# Reading a nanobody interface on a bacterial DUF2999 family protein

The residue that gives this site its character is an exposed phenylalanine on a helix, right after a proline. The target is a DUF2999 family protein from bacteria, and the binder is a nanobody (VHH). No lab measurements stand behind any of this: the structures and the effects on binding are all computational predictions, and whether any of these designs really binds is unknown.

Target sequence: MQDVGQMLKDMNLDVTKIQEIAAAAQGNPFAALSKMQELGISMETLQKLMGAVMANPQAFLDMATQAGVPSETLDSVKDQLKRFT

Starting nanobody, the first parent sequence: QVQLVESGGGLVQAGGSLRLSCAASGITISSVGMGWYRQAPGKERELVAGIESDDDSTYYADSVKGRFTISRDNAKNTVYLQMNSLKPEDTAVYYCAAIPFSGSKFFYWGQGTQVTVSS

Predicted starting complex, target first:
Amino acid sequence: MQDVGQMLKDMNLDVTKIQEIAAAAQGNPFAALSKMQELGISMETLQKLMGAVMANPQAFLDMATQAGVPSETLDSVKDQLKRFT
Amino acid sequence: QVQLVESGGGLVQAGGSLRLSCAASGITISSVGMGWYRQAPGKERELVAGIESDDDSTYYADSVKGRFTISRDNAKNTVYLQMNSLKPEDTAVYYCAAIPFSGSKFFYWGQGTQVTVSS
């Protein structure tokens, strides 16, 4: 949990940015990848984050809940993360 | 095991066209997302175009919309990027990516092909 939280802090990811990425992903997963890059997430950092999320998807979801991500957005993220489990 | 091999890069005058190809092996391109990224000197690798496995939905970066077209030939297991009306700003190494959105590996990358657009 703290490792994922620290990575998101280092990437300056907050609720607003998570919501923007989730909204983009509803239209097209490539749009979500583009939005992450627009928000300053380097490709190297993205690959590290996805590796950490796939190792512990629930920790990522718990952090997003604590950050105040709306339940509708969390449901969309949960569905996308099921692809990795 | 998964291998992506780009080809079709080269030197072209501004306003010209090139067609990039990405031949895949070890992965069936119709079952995964496929994309093209580019990396200019001193810049981060950026997404240029993508194509979905499900419904062939496409995505294009704003800087290439109307000029670039991504497509695929499932029978040849090959993805294409048709690049028209090229600009010097399009100069970069272009990388093919396979993006399964599943399993233990999020991206598979090719080695890249250089595209140089002279003014």
């Amino acid at each position: 949990m703290q490792d994922v939280g620290q990575m998101l802090k280092d990437m300056n990811l907050d609720v607003t940015k998570i919501q923007e990425i989730a909204a983009a992903a509803q239209g097209n997963p490539f749009a979500a990848l583009s939005k992450m890059q627009e928000l300053g997430i380097s490709m190297e950092t993205l690959q590290k984050l996805m590796g950490a999320v796939m190792a512990n998807p629930q920790a990522f979801l718990d952090m997003a809940t604590q950050a105040g991500v709306p339940s509708e957005t969390l449901d969309s993220v949960k569905d996308q993360l099921k692809r990795f489990t | 095991q998964v291998q992506l091999v780009e080809s079709g890069g080269g030197l072209v005058q501004a306003g010209g066209s090139l067609r990039l190809s990405c031949a895949a092996s070890g992965i069936t391109i119709s079952s995964v997302g496929m994309g093209w990224y580019r990396q200019a000197p001193g810049k981060e690798r950026e997404l240029v175009a993508g194509i979905e496995s499900d419904d062939d939905s496409t995505y294009y970066a704003d800087s290439v919309k109307g000029r670039f077209t991504i497509s695929r030939d499932n029978a040849k297991n090959t993805v294409y990027l048709q690049m028209n009306s090229l600009k010097p700003e399009d100069t970069a190494v272009y990388y093919c990516a396979a993006i399964p959105f599943s399993g233990s590996k999020f991206f598979y990358w090719g080695q890249g092909t250089q595209v140089t657009v002279s003014s």

Numbering is sequential along each chain, so it won't match the usual antibody schemes.

That phenylalanine is the target's F30, beside P29. In the starting model, the binder's L47, E52, Y59 and I99 all pack on F30. The binder's F106 and F107 fill the greasy groove nearby, around the target's L33, L46, M50 and F84. The target's R83 adds a positive charge at the edge. Each mutant below is compared with the parent sequence of the moment.

## CDR2 and the tip of CDR3

The thing to know about T58G + F101L is that it is predicted to weaken the interaction with the target. T58 (CDR2) sits lightly against the target's N28, and F101 (CDR3) lightly against R83 and F84. The mutant's modelled placement is too uncertain to read new contacts from. Leucine is smaller than phenylalanine and not aromatic, which may matter beside F84, but the pair can't be split. The parent sequence stays.

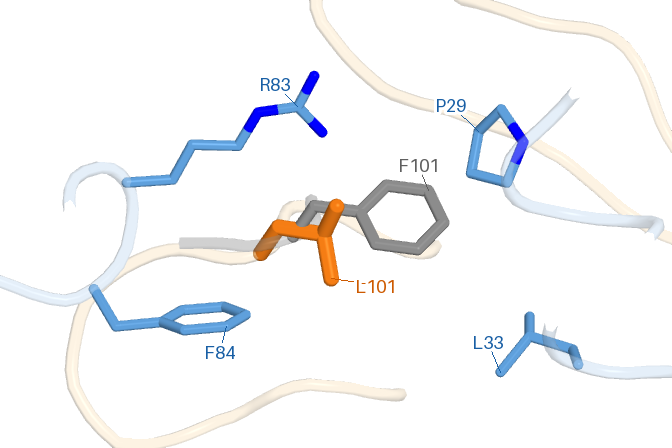
Close-up of F101L near the target's P29, L33, R83 and F84, with the old side chain gray, the new one orange and the target's residues blue. Throughout, dashed lines are the polar contacts of just the one model drawn; the text goes by what most predictions agree on, which may be fewer bonds.

The M34V + I51W substitutions are predicted to be neutral for affinity. M34 (CDR1) and I51 (CDR2) both make only light contact with the target's F30, and so do their replacements. Meanwhile the binder's E52 loses its packing on F30. Tryptophan's extra size brings no extra contact here, which probably explains the flat result. The parent sequence is unchanged.

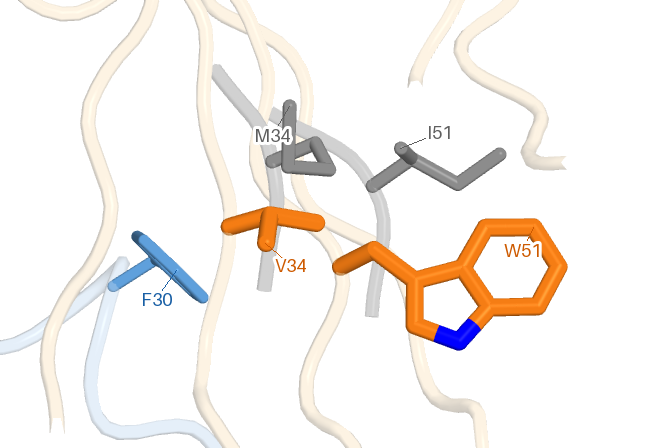
Close-up of M34V and I51W near the target's F30.

When you put E52Y + S102Y into the binder, predicted affinity holds. E52 (CDR2) packs on the target's P29 and F30; Y52 keeps both and adds R83. In CDR3, S102 grazes F84, and Y102 grazes M54 as well. The added aromatic surface apparently buys little, perhaps because a negative charge near R83 is given up for it. This mutant isn't carried forward.

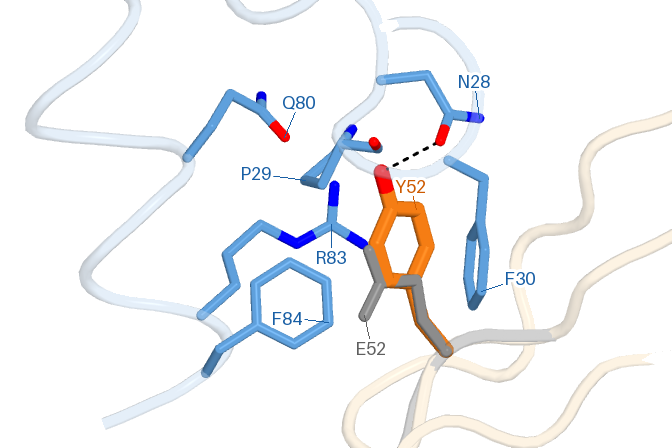
Close-up of E52Y with the target's N28, P29, F30, Q80, R83 and F84.

The thing to know about I51F + F101Y is that it is predicted to strengthen the interaction with the target. F51 touches F30 as lightly as I51 did. The visible change is in CDR3, where F101 only brushed R83 and F84, while Y101 packs on P29, R83 and F84. Tyrosine keeps the aromatic ring and adds a polar group, a plausible fit for a spot that is both greasy and charged. E52 loses F30 and W109 loses M43, and the two replacements can't be credited separately. This mutant becomes the parent sequence.

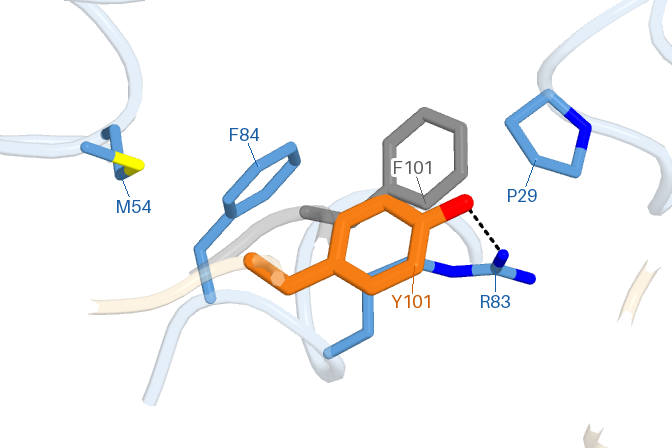
Close-up of F101Y with the target's P29, M54, R83 and F84.

## Glycines in CDR2 and CDR1, and F107

The G50N + F107L substitutions are predicted to reduce affinity. At G50 (CDR2), which only grazes F30, asparagine hydrogen-bonds to the target's N28 and packs on F30. In CDR3, F107 packs on L33, L46 and Q47, whereas L107 keeps only L33 and a backbone hydrogen bond to Q47. I99 and W109 gain packing, but E52 loses P29, and Y59 loses F30 and A31. Losing an aromatic ring in the groove is one likely cost, though the pair leaves that open. The parent sequence stays.

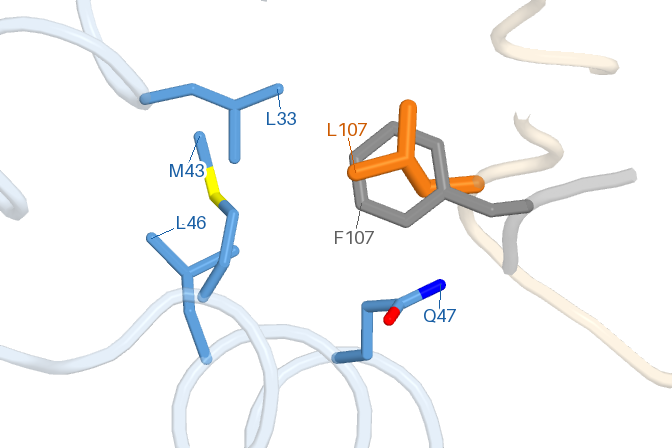
Close-up of F107L with the target's L33, M43, L46 and Q47.

When you put G50V into the binder, predicted affinity falls a long way. This is a single replacement, so the effect belongs to position 50. The model no longer settles on a trustworthy placement, so there are no new contacts to compare. Valine puts bulk where glycine has no side chain and, unlike asparagine, can't offer a side-chain hydrogen bond in return; that is the likeliest reading. The mutant is dropped.

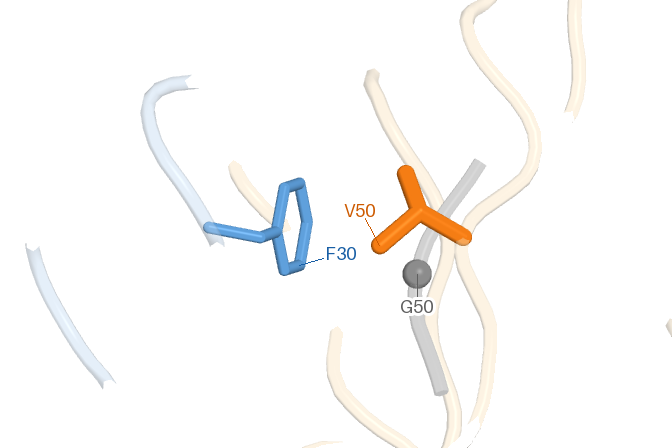
Close-up of G50V near the target's F30.

The thing to know about G35W + T58Q is that it is predicted to weaken the interaction with the target severely. G35 (CDR1) lies lightly against F30, and T58 against N28. Again the modelled placement can't be trusted. Swapping the smallest residue for the largest is the obvious suspect, but T58Q came along, so that remains an inference. The parent sequence is kept.

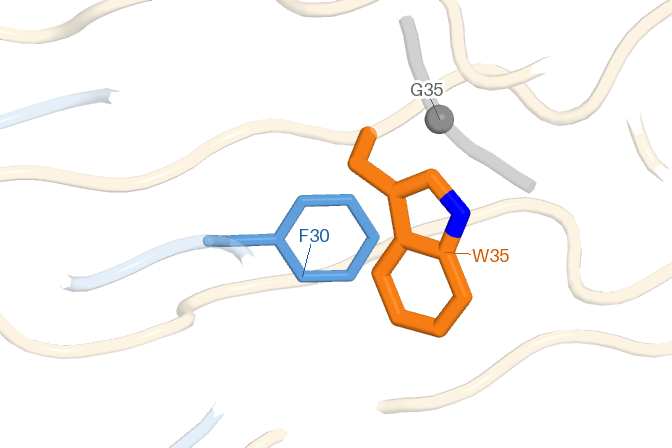
Close-up of G35W near the target's F30.

## CDR1, CDR2 and CDR3 around P29 and F30

The V32T + S57N + P100K substitutions are predicted to enhance affinity. The clearest change is in CDR2: S57 hydrogen-bonds to the target's N28, while N57 bonds to N28 and the backbone of G27, packs on N28, and adds a bond from its own backbone to N28. An amide suits this polar loop. T32 (CDR1) has no steady contact, just like V32, and K100 (CDR3) newly brushes F84 and T85. I99 gains L33 and F84, while Y101 loses P29 and R83. No single replacement can claim the gain. This is the new parent sequence.

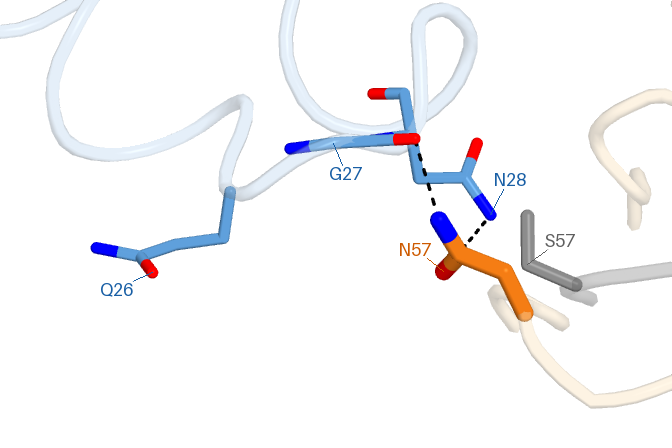
Close-up of S57N with the target's Q26, G27 and N28.

When you put G33P + I99L into the binder, predicted affinity rises. G33 (CDR1) only skims F30; P33 packs on P29, F30 and F84. In CDR3, L99 holds the same P29, F30, L33 and F84 that I99 held. The new nonpolar surface at position 33 is the likelier source of the gain, but the two were only tried together. Both are carried forward.

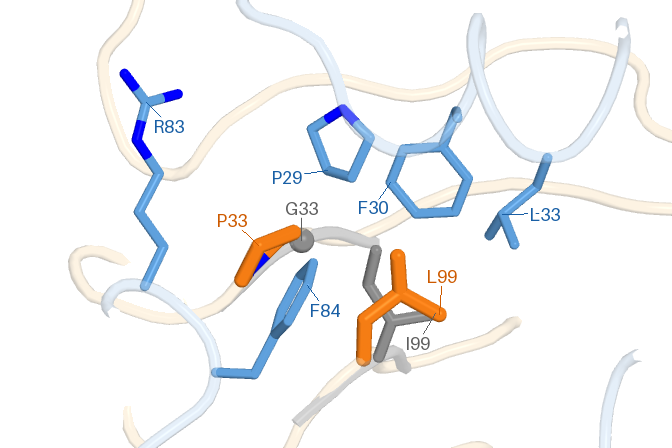
Close-up of I99L and G33P with the target's P29, F30, L33, R83 and F84.

The thing to know about F51Q + F106L is that it is predicted to weaken the interaction with the target. Q51 touches N28 and F30 as lightly as F51 did. In CDR3, F106 packs on M50, M54 and F84; L106 loses M54 but gains a backbone hydrogen bond to Q47. P33 also lets go of F84. Both replacements remove an aromatic ring from a greasy region, a reasonable suspicion for the drop. The parent sequence stays.

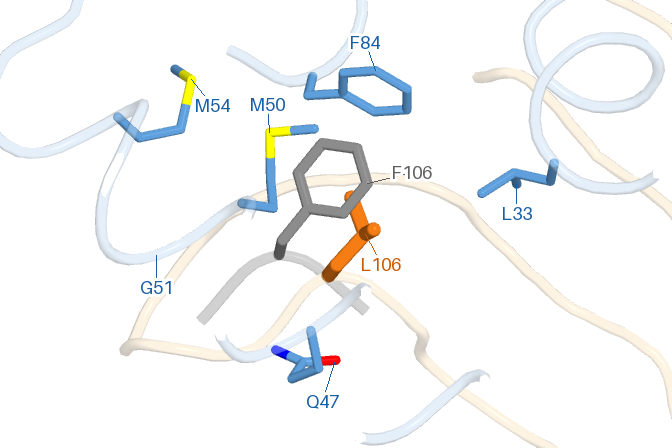
Close-up of F106L with the target's L33, Q47, M50, G51, M54 and F84.

The M34L + A97G + F107L substitutions are predicted to reduce affinity. L34 brushes F30 just as M34 did, and G97 (CDR3) loses A97's light touch on F30. F107 packs on L33, L46 and Q47; L107 moves to M43 and Q47, with a backbone hydrogen bond to Q47. E44 loses its contacts with S42 and M43. As before, leucine's smaller, non-aromatic side chain at 107 may be to blame, but it again came with company. This mutant is set aside.

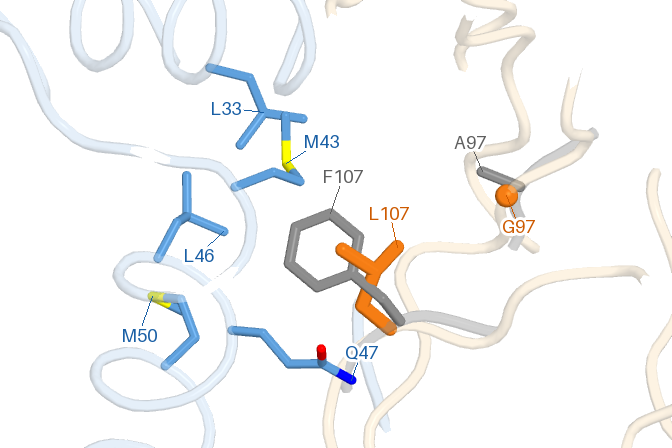
Close-up of F107L and A97G with the target's L33, M43, L46, Q47 and M50.

When you put P33A + L99G into the binder, predicted affinity collapses. In the parent sequence, P33 and L99 both pack on P29, F30 and F84, and L99 reaches L33 too. With both cut down, no dependable placement emerges. Removing that much nonpolar surface around F30 is the probable reason, though the split between the two positions is unknown. The parent sequence holds.

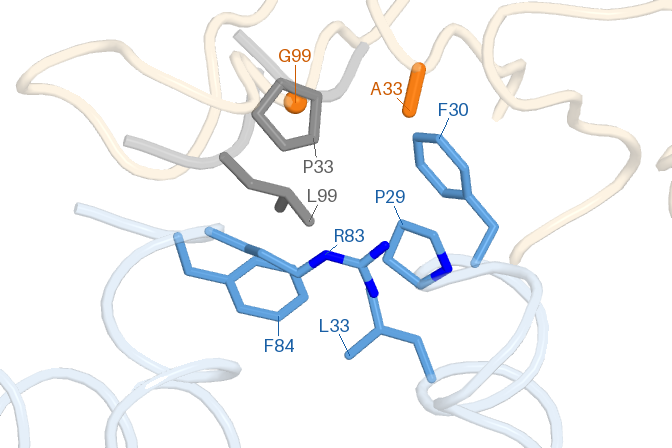
Close-up of P33A and L99G with the target's P29, F30, L33, R83 and F84.

## The CDR2 and CDR3 edge by R83

The thing to know about S102R is that it is predicted to leave the interaction with the target alone. Neither S102 nor R102 (CDR3) has a steady target contact, so the new charge has nothing evident to act on. F107 picks up packing on M43, without visible benefit. The parent sequence doesn't change.

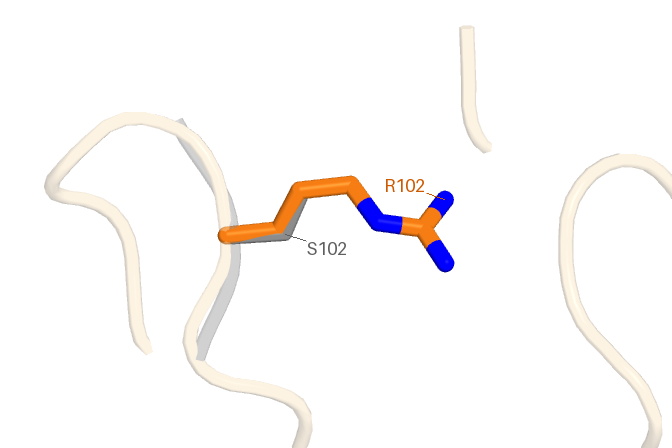
Close-up of S102R, with no target residue close enough to be drawn.

The E52Q substitution is predicted to enhance affinity. E52 (CDR2) packs on P29 and R83 and forms a salt bridge with R83. Q52 keeps the packing and hydrogen-bonds to Q80 and the backbone of G27, while the binder's D54 takes up a salt bridge with R83. The likely gain is that a neutral amide serves polar neighbors while the charge pairing survives next door. Y59 loses its hydrogen bond to S34. This single replacement becomes the parent sequence.

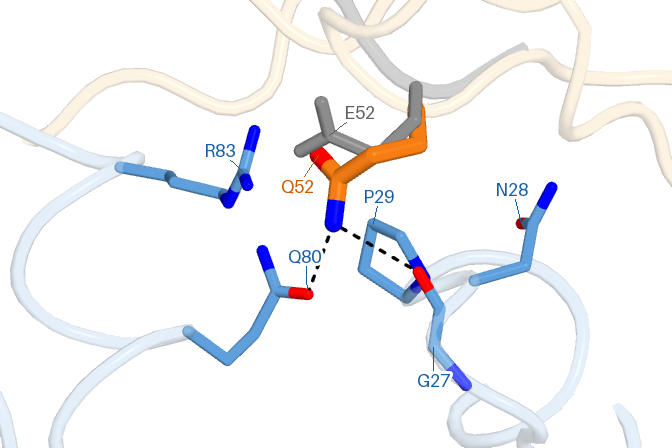
Close-up of E52Q with the target's G27, N28, P29, Q80 and R83.

When you put S53A into the binder, predicted affinity holds. S53 (CDR2) uses its side chain to hydrogen-bond with R83; A53 has no polar side chain, but its backbone bonds to R83 instead. That substitution of one bond for another probably explains the tie. The parent sequence stays.

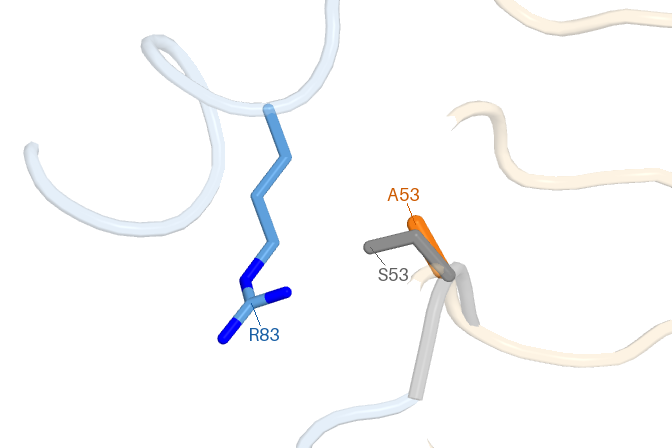
Close-up of S53A with the target's R83.

The thing to know about F51I is that it is predicted to weaken the interaction with the target. F51 brushes N28 and F30; I51 touches only F30. Around it, P33 swaps P29 for R83, Y37 loses F30 and E44 loses M43, while Y59 gains F30. Isoleucine is smaller and not aromatic, so it may support its neighbors less well. F51 is retained.

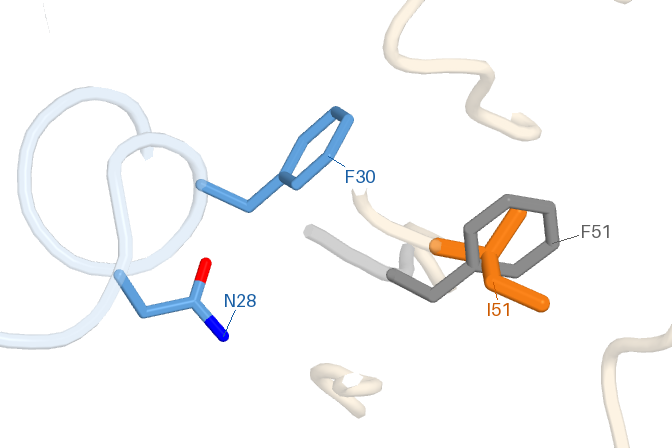
Close-up of F51I with the target's N28 and F30.

The D54Y + F107M substitutions are predicted to reduce affinity. D54 (CDR2) forms a salt bridge with R83, and uncharged Y54 has no steady contact. In CDR3, F107 packs on L33, M43 and Q47, and M107 loses L33. Q52 also trades its bonds to G27 and Q80 for one to R83. Losing the negative charge beside R83 is a sensible suspect, but F107M may share the blame. The parent sequence stands.

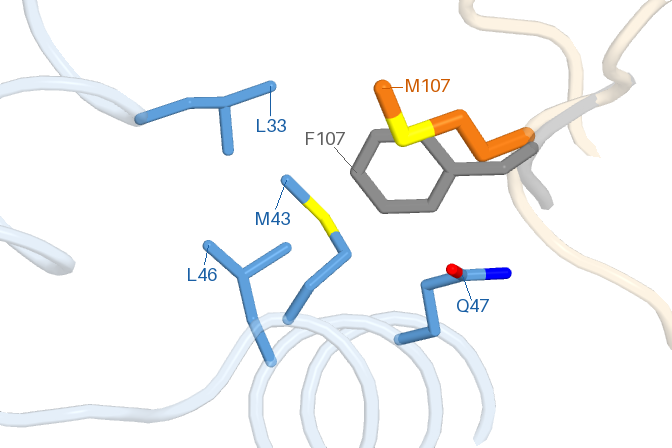
Close-up of F107M with the target's L33, M43, L46 and Q47.

The overall best is therefore the E52Q mutant, predicted to bind far better than the starting nanobody. It carries T32, P33, F51, Q52, N57, L99, K100 and Y101.

Final sequence: QVQLVESGGGLVQAGGSLRLSCAASGITISSTPMGWYRQAPGKERELVAGFQSDDDNTYYADSVKGRFTISRDNAKNTVYLQMNSLKPEDTAVYYCAALKYSGSKFFYWGQGTQVTVSS

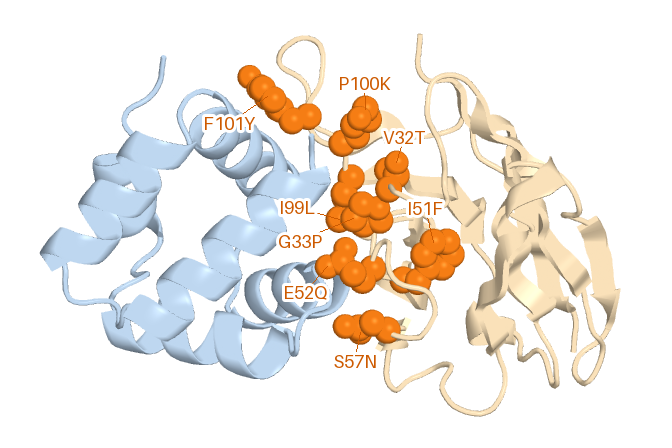
The whole final complex, with the target pale blue, the binder pale orange and the side chains that differ from the start shown as orange spheres.

## What this target wants from a binder

Around the target's P29 and F30, the predictions favor compact nonpolar side chains at 33 and 99, here proline and leucine. Shrinking both together is costly. Position 51 favors phenylalanine over isoleucine, even though its own contact is light.

In the groove lined by L33, M43, Q47, M50 and F84, they favor keeping phenylalanine at 106 and 107. Every leucine or methionine tried there lost ground, but always alongside another replacement. Tyrosine at 101 looks suitable by F84, with the same caveat.

Along the polar edge, amides look best: asparagine at 57 toward G27 and N28 (tested only in a group), and glutamine at 52 toward G27 and Q80, which was tested alone. Keep a negative charge at 54 for R83, a lesson that rests on one paired mutant. Position 53 tolerates losing its side-chain hydrogen bond, and 102 seems indifferent.

Above all, avoid valine at G50, and be wary of bulk at G35. Position 58 remains unresolved, since both of its replacements came in losing pairs.